Student: The target is a DUF2281 domain-containing protein from Dyella: MDQDALYTKAVRLREILNDLSPSSEAAQTLLAAIGPLLERAISREVSAPLERHMPGGHMVWVEESLRDFPELEEAYAQFQNEILGGR

The starting binder is a nanobody: QVQLAETGGGLVQPGGARTLSCAASESILRYFTLGWYRQAPGKPRELVAEIDVFRGTYYGDSLKGRFTISRDNAANTVNLQMNNLAPEDTALYYCNAFRWAPDDTEEYWGQGTQVTVSS

The predicted pose of the binder on its target:
Amino acid sequence: MDQDALYTKAVRLREILNDLSPSSEAAQTLLAAIGPLLERAISREVSAPLERHMPGGHMVWVEESLRDFPELEEAYAQFQNEILGGR
Amino acid sequence: QVQLAETGGGLVQPGGARTLSCAASESILRYFTLGWYRQAPGKPRELVAEIDVFRGTYYGDSLKGRFTISRDNAANTVNLQMNNLAPEDTALYYCNAFRWAPDDTEEYWGQGTQVTVSS
Repeated sequence: MDQDALYTKAVRLREILNDLSPSSEAAQTLLAAIGPLLERAISREVSAPLERHMPGGHMVWVEESLRDFPELEEAYAQFQNEILGGR
Repeated sequence: QVQLAETGGGLVQPGGARTLSCAASESILRYFTLGWYRQAPGKPRELVAEIDVFRGTYYGDSLKGRFTISRDNAANTVNLQMNNLAPEDTALYYCNAFRWAPDDTEEYWGQGTQVTVSS
């Protein structure tokens, strides 16, 4: 797990979720669920790969309100891959 | 302090079915990943099923197909439908609620409900 890459991906995902939350209930729900995890990643306090599943996975992207935001889907996937022990 | 209460345990014949239910003392489960775990005597606690805030589900490797987890955020409950029960499913079944917090995880456990499948 690369701490600089994790930081960068966490900042990007937080930014996109913050931008979408005023107009997307699904984005609000995702931010509420993983926001604390994003803040830990930004503070460089995630010392080991994640042991729990991130919420939403496949189901988030079949929901119509989020499939219209490919930037969110990509940012989520990049963060998830990194925090599960990618690079 | 959130409290989780399981119901629905008891004696079941092999091949039988049972639904476990878990209710929270406060309306907070909407933002939690919810789950069922079980522990047989002398064995470690193991994941049975887990359901996230978007209703994505995950099952223990040996349990998929026989068990179904669901959540009702309005009723503040999580349920486990168990079908085709066998003696090896005999265990204490625990409800779990989990979410990330800024410097740790926020996690609650129920007291457990016993499911006993007669041999």

Where do they meet?

Tutor: The site spans a helical surface and a neighbouring loop. The binder's CDR2 lays Phe54 against target Ala26, Thr29 and Leu30, while CDR3 sets Trp100 among hydrophobic residues, including target Leu37 and Leu50. Binder Glu50, Phe98 and Glu107 surround target Arg52. Numbering runs sequentially along each chain, not by an antibody scheme. All structures and changes in binding here come from computation, not experiment.

Student: What happens with the binder mutations Glu50Phe, Phe98Thr and Trp100Val?

Tutor: Glu50 and Phe98 hold target Arg52, and Trp100 covers the hydrophobic patch. This variant is predicted to impair binding severely, and no reliable pose emerges. Losing a salt bridge and two contacting rings probably removes too much support.

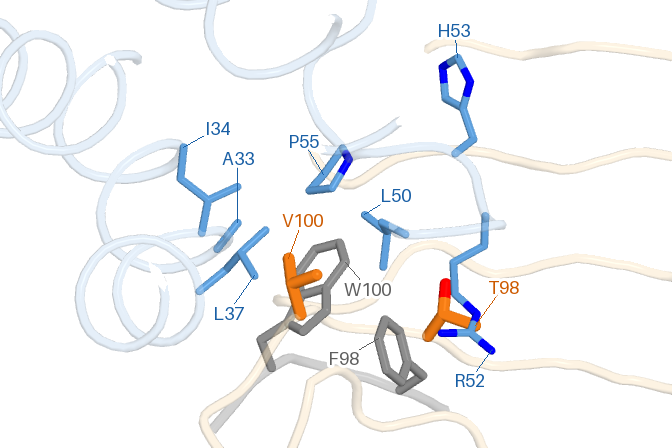
Trp100Val and Phe98Thr near target Leu37, Leu50 and Arg52, with old side chains gray, new ones orange and target residues blue. The close-ups each come from a single predicted structure, whose polar contacts are dashed; the text goes by what most predictions agree on, which may be fewer bonds.

Student: And Phe54Met with Tyr58Asp?

Tutor: Phe54 spans the target's helix and loop, and Tyr58 rests on target His53. The pair is predicted to impair binding greatly, leaving the placement uncertain. Flexible methionine and small, charged aspartate may be poor substitutes for broad rings.

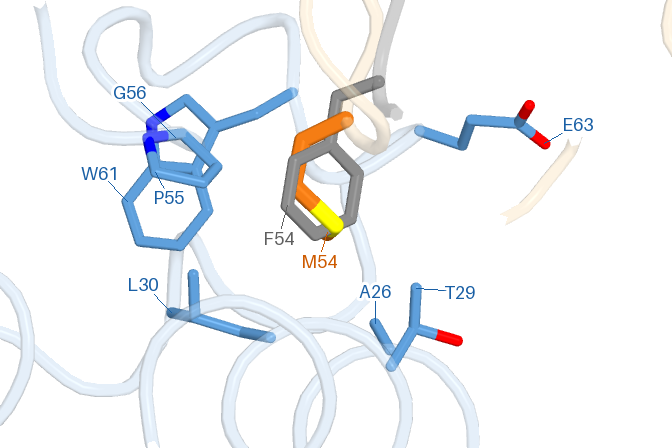
Phe54Met beside target Ala26, Thr29, Leu30 and Pro55.

Student: What about Arg30Ser, Val53Asp and Asp103Ser?

Tutor: Arg30 forms a salt bridge with target Glu25, Val53 meets target Thr29 and Pro55, and Asp103 grazes target Arg40. Binding is predicted to be much impaired, with no dependable pose. The lost bridge or the charge introduced at a packing position could be responsible.

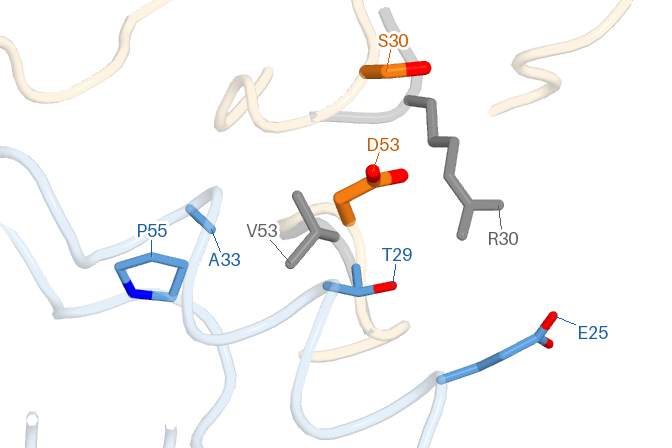
Val53Asp and Arg30Ser near target Glu25, Thr29 and Pro55.

Student: How do Gly56Ala and Ala101Val fare?

Tutor: Binder Gly56 has no consistent contact, and Ala101 only brushes target Pro36 and Arg40. Predicted binding is essentially unchanged, so the start remains the running best. Val101 gains a backbone hydrogen bond to target Arg40, but Trp100 loses target Pro55 and Asp103 nears the like charge of target Glu45. Gains and losses may cancel.

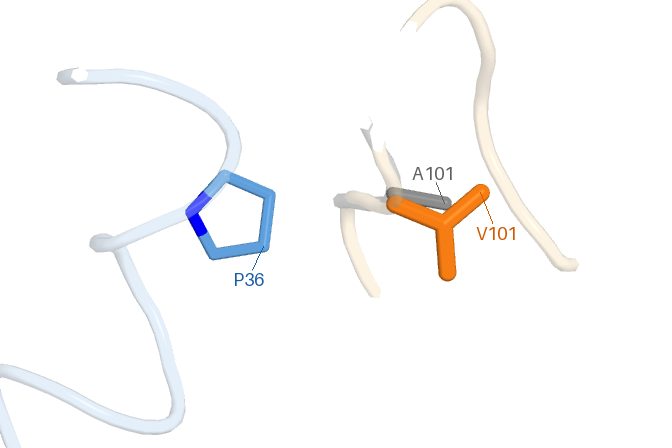
Ala101Val beside target Pro36.

Student: What do Pro102Tyr and Glu107Trp do?

Tutor: Pro102 lightly touches target Pro36 and Arg40, while Glu107 pairs with target Arg52. These mutations are predicted to impair binding. Tyr102 reaches target Glu39 and makes a backbone hydrogen bond to target Arg40, and Trp107 lies against target Arg52. The added packing apparently cannot repay the lost salt bridge.

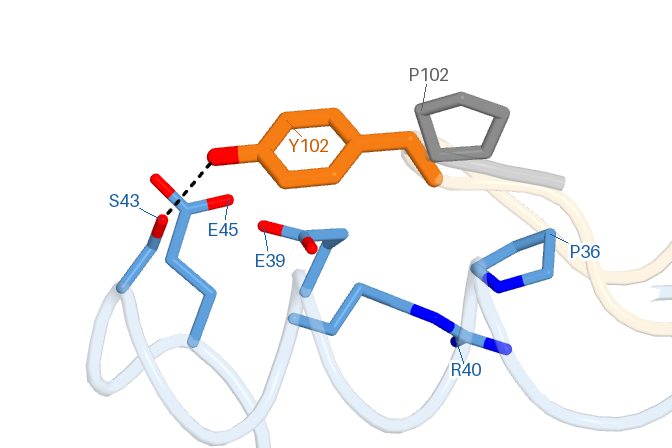
Pro102Tyr near target Pro36, Glu39 and Arg40.

Student: And Tyr31Asn, Trp100Pro and Pro102Gln?

Tutor: Tyr31 sits on target Ala32, Trp100 on the hydrophobic patch, and Pro102 at its edge. The prediction is heavily impaired binding, without a settled pose. Proline offers little of tryptophan's surface and may also distort CDR3.

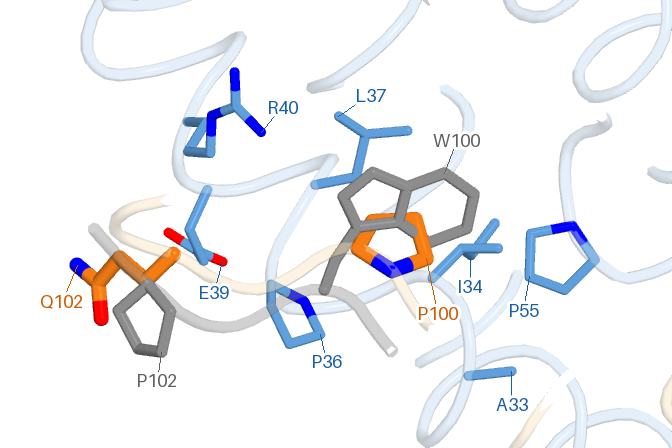
Trp100Pro and Pro102Gln near target Ile34, Pro36, Leu37 and Arg40.

Student: What of Tyr58Ser with Trp100Ile?

Tutor: Tyr58 contacts target His53, and Trp100 reaches target Ile34, Leu37, Leu50, Met54 and Pro55. This variant is predicted to impair binding sharply and cannot be placed reliably. Hydrophobicity alone may not suffice at position 100, though losing the ring at 58 could also matter.

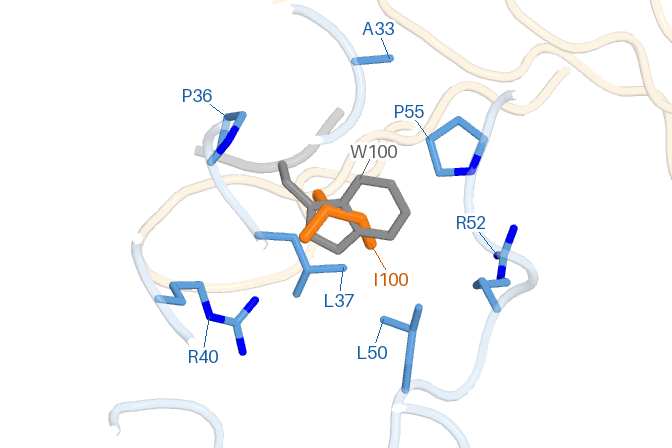
Trp100Ile among target Leu37, Leu50 and Pro55.

Student: How about Tyr58His, Trp100Phe and Glu107Asp?

Tutor: The old residues meet target His53, the hydrophobic patch and target Arg52, respectively. Together the mutations are predicted to improve binding, and this becomes the running best. Binder His58 keeps target His53, Phe100 covers target Leu37, Leu50 and Pro55, and Asp107 keeps the salt bridge, although Glu50 loses its own. Ala101 gains a backbone hydrogen bond to target Arg40. Smaller side chains of similar chemistry may fit more comfortably, but none can be credited alone.

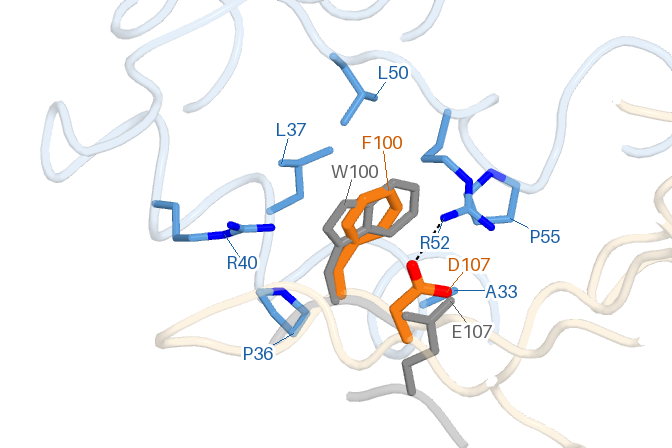
Trp100Phe and Glu107Asp near target Leu37, Leu50, Arg52 and Pro55.

Student: From that design, what do Phe98Ala and Asp104Tyr do?

Tutor: Phe98 lies against target Arg52, and Asp104 skims target Arg40. They are predicted to impair binding severely when replaced this way, and the pose is unresolved. Alanine probably leaves the arginine without a supporting surface.

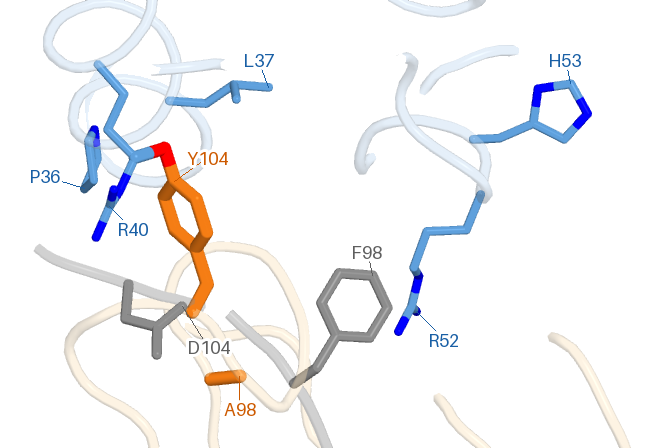
Asp104Tyr and Phe98Ala near target Arg40 and Arg52.

Student: And Phe98Glu with Pro102Tyr?

Tutor: Phe98 supports target Arg52, and Pro102 now rests on target Pro36. Binding is predicted to be greatly impaired, with no trustworthy pose. An acid near arginine sounds attractive, but position 98 may need packing surface more than charge.

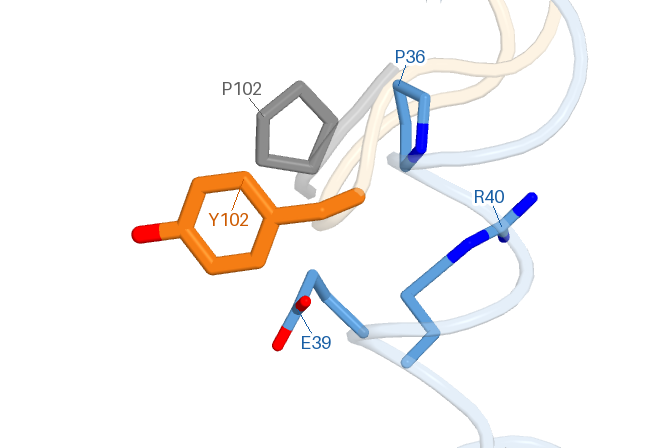
Pro102Tyr, with the variant laid onto the earlier design's pose, near target Pro36, Glu39 and Arg40.

Student: What follows from Glu50Gln, Pro102Trp and Asp103Tyr?

Tutor: Glu50 hydrogen-bonds to target His53, Pro102 meets target Pro36, and Asp103 grazes target Arg40. The combination is predicted to impair binding strongly. Trp102 reaches target Glu39 and Tyr103 stays peripheral, but Gln50 scarcely meets the histidine and Ala101 loses its backbone bond. The added bulk seems not to compensate for those hydrogen bonds.

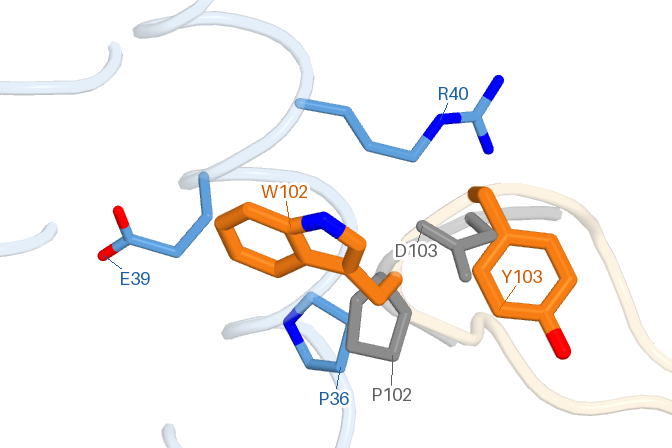
Pro102Trp and Asp103Tyr beside target Pro36, Glu39 and Arg40.

Student: What about Asp52Asn, Ala101Ser and Thr105Ser?

Tutor: Asp52 touches target Pro55 and hydrogen-bonds to the backbone of target Gly56. Ala101 bonds to target Arg40, which Thr105 brushes. Though conservative, these mutations are predicted to impair binding drastically, leaving no clear pose. Aspartate may accept that backbone hydrogen bond better than asparagine, but its effect is not isolated.

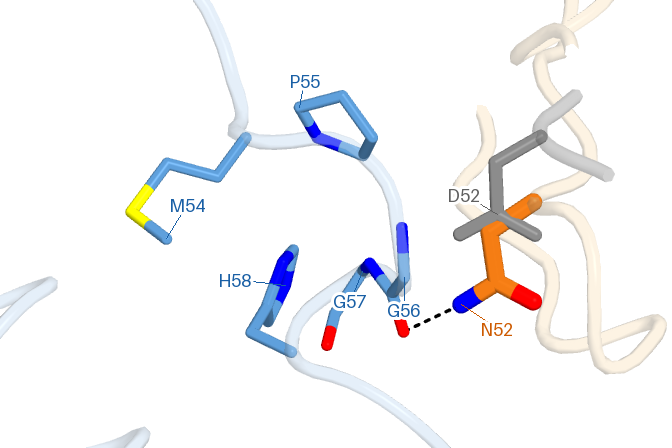
Asp52Asn beside target Pro55 and Gly56.

Student: And Ala101Val with Asp104Gly?

Tutor: Ala101 has its backbone bond to target Arg40, which Asp104 hardly reaches. This pair is predicted to improve binding and joins the running best. Both new residues touch the target only lightly, while Phe100 gains contact with target Arg52. The contacts explain little here. Ala101Val also appears in the neutral variant, so glycine may help by letting the loop relax.

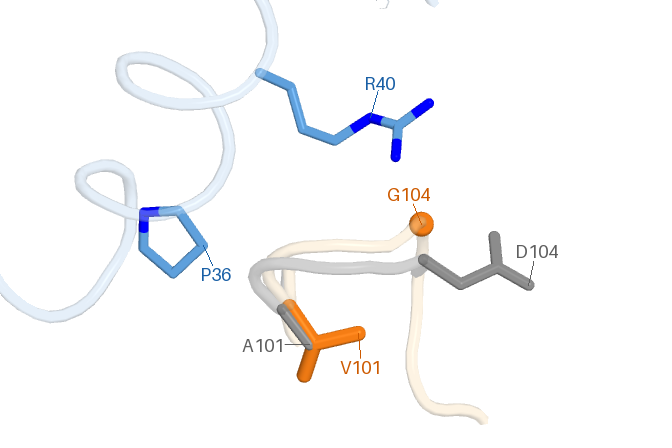
Ala101Val and Asp104Gly near target Pro36 and Arg40.

Student: How do Glu50Ile, Gly56Asp and Phe98Leu compare with that?

Tutor: Glu50 bonds to target His53, binder Gly56 grazes target Met59, and Phe98 supports target Arg52. The prediction is impaired binding. Ile50 and Leu98 keep those partners, and Asp56 meets target His58. However, the hydrogen bond at position 50 disappears, as does one from binder Asn96 to target Arg52, which may explain the loss.

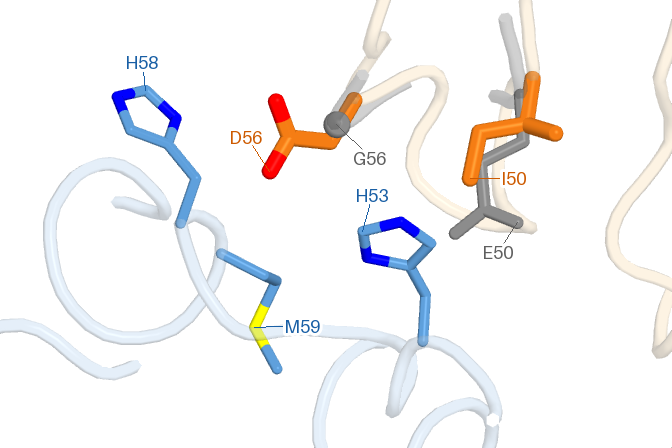
Gly56Asp and Glu50Ile near target His53, His58 and Met59.

Student: What of Phe54Trp, Phe98Trp and Pro102Gly?

Tutor: Phe54 nestles among target Ala26, Thr29, Leu30, Gly56 and Val60. Phe98 meets target Arg52, and Pro102 now has a backbone bond to target Arg40. This variant is predicted to impair binding. Trp54 trades target Ala26 and Val60 for Pro55 and Met59, and Gly102 loses the bond. Trp98 keeps the arginine, but Asn96 and Phe100 lose it, suggesting that larger rings disturb their neighbours.

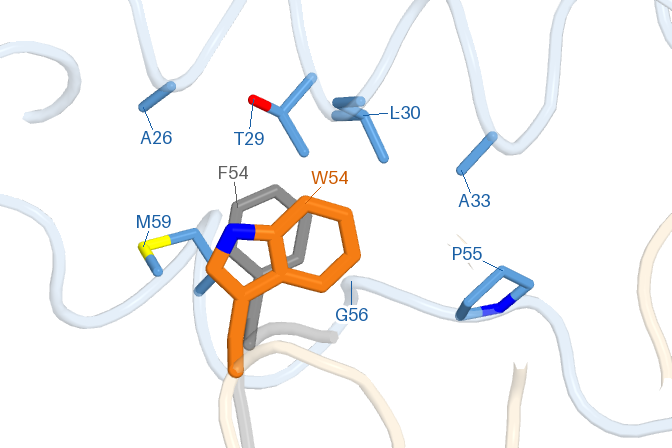
Phe54Trp among target Thr29, Leu30, Pro55 and Met59.

Student: And Val53Ile, Phe100Tyr and Val101Gly?

Tutor: Both valines make only glancing contacts, while Phe100 lies on target Leu37, Leu50 and Arg52. Binding is predicted to be severely impaired. Ile53 meets target Thr29 and Ala33, and Tyr100 hydrogen-bonds to the backbone of target Arg52, yet binder Glu50, Asp52 and Phe54 each lose a packing contact. The new interactions may come at the expense of CDR2's fit.

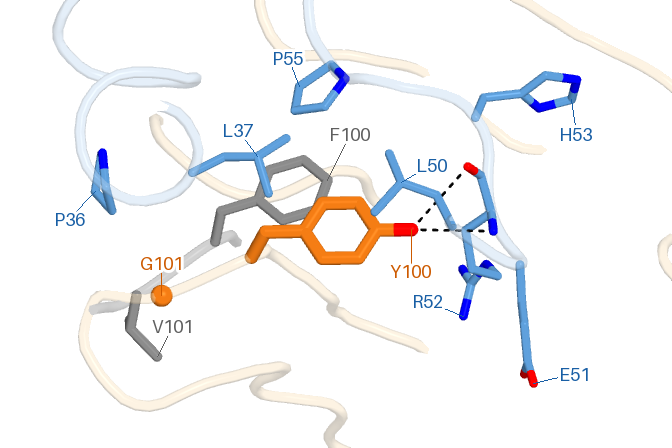
Phe100Tyr and Val101Gly near target Pro36, Leu37, Leu50 and Arg52.

Student: What happens with Gly56Arg, Phe98Tyr and Phe100Leu?

Tutor: Binder Gly56 skims target Met59, and the two phenylalanines cover target Arg52 and the hydrophobic patch. These mutations are predicted to impair binding greatly. Without a credible pose the cause is unclear, though the result fits a preference for a ring at 100.

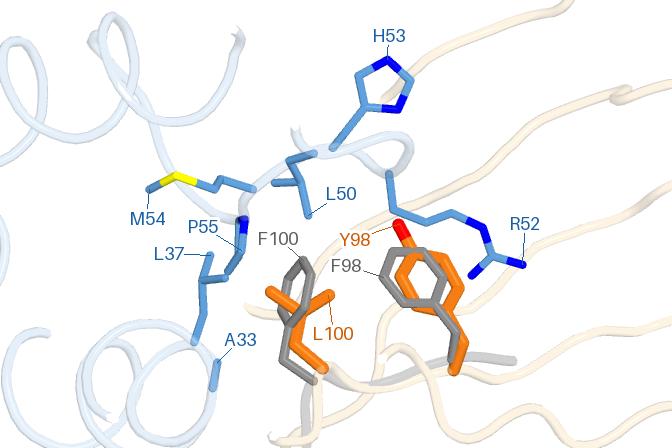
Phe100Leu and Phe98Tyr near target Leu37, Leu50 and Arg52.

Student: How about Pro102Leu, Asp103Glu and Thr105Ile?

Tutor: Pro102 has its backbone bond to target Arg40, Asp103 brushes that residue, and Thr105 just reaches target Arg52. The variant is predicted to improve binding and becomes the running best. Leu102 keeps the bond and lies against target Pro36 and Glu39. Ile105 settles on target Arg52, which Phe100 leaves, and Glu103 stays peripheral. Added nonpolar surface at the rim probably helps.

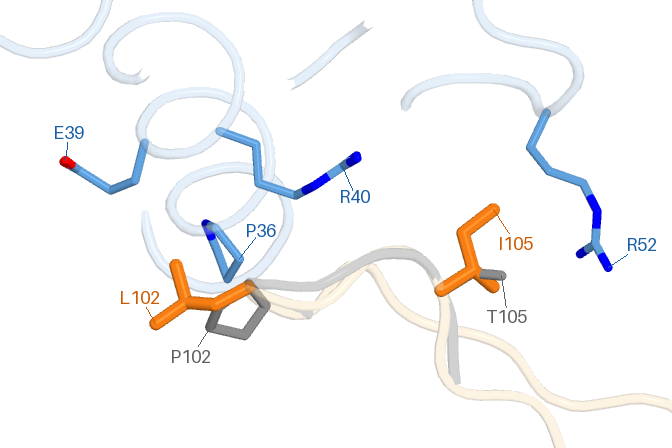
Pro102Leu and Thr105Ile near target Pro36, Glu39, Arg40 and Arg52.

Student: Which design is best overall?

Tutor: That one, which is predicted to improve binding greatly over the start: QVQLAETGGGLVQPGGARTLSCAASESILRYFTLGWYRQAPGKPRELVAEIDVFRGTHYGDSLKGRFTISRDNAANTVNLQMNNLAPEDTALYYCNAFRFVLEGIEDYWGQGTQVTVSS

It carries Tyr58His, Trp100Phe, Ala101Val, Pro102Leu, Asp103Glu, Asp104Gly, Thr105Ile and Glu107Asp, and its interface is modelled with confidence.

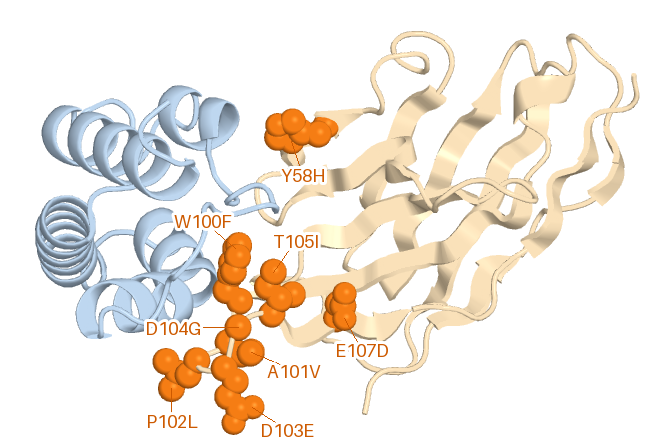
The whole final complex, with the target pale blue, the binder pale orange and side chains that differ from the start as orange spheres.

Student: So what does this target want from a binder?

Tutor: The predictions favor three phenylalanines: Phe54 against target Ala26, Thr29, Leu30 and Val60, Phe100 on target Leu37 and Leu50, and Phe98 on target Arg52. That arginine also suits an acid at binder position 107 and a nonpolar neighbour such as Ile105. Along the target's loop, they favor Glu50 and a ring at binder position 58 beside target His53, with Asp52 bonding to the backbone of target Gly56. At the rim, Leu102 suits target Pro36 and Glu39.

They disfavor variants with a non-aromatic residue at 100, replacements for Phe54 or Phe98, or no acid at 50, 52 or 107. Since the mutations come in groups, these preferences are inferences, but they point toward keeping the central rings and polar partners while adding moderate packing around them.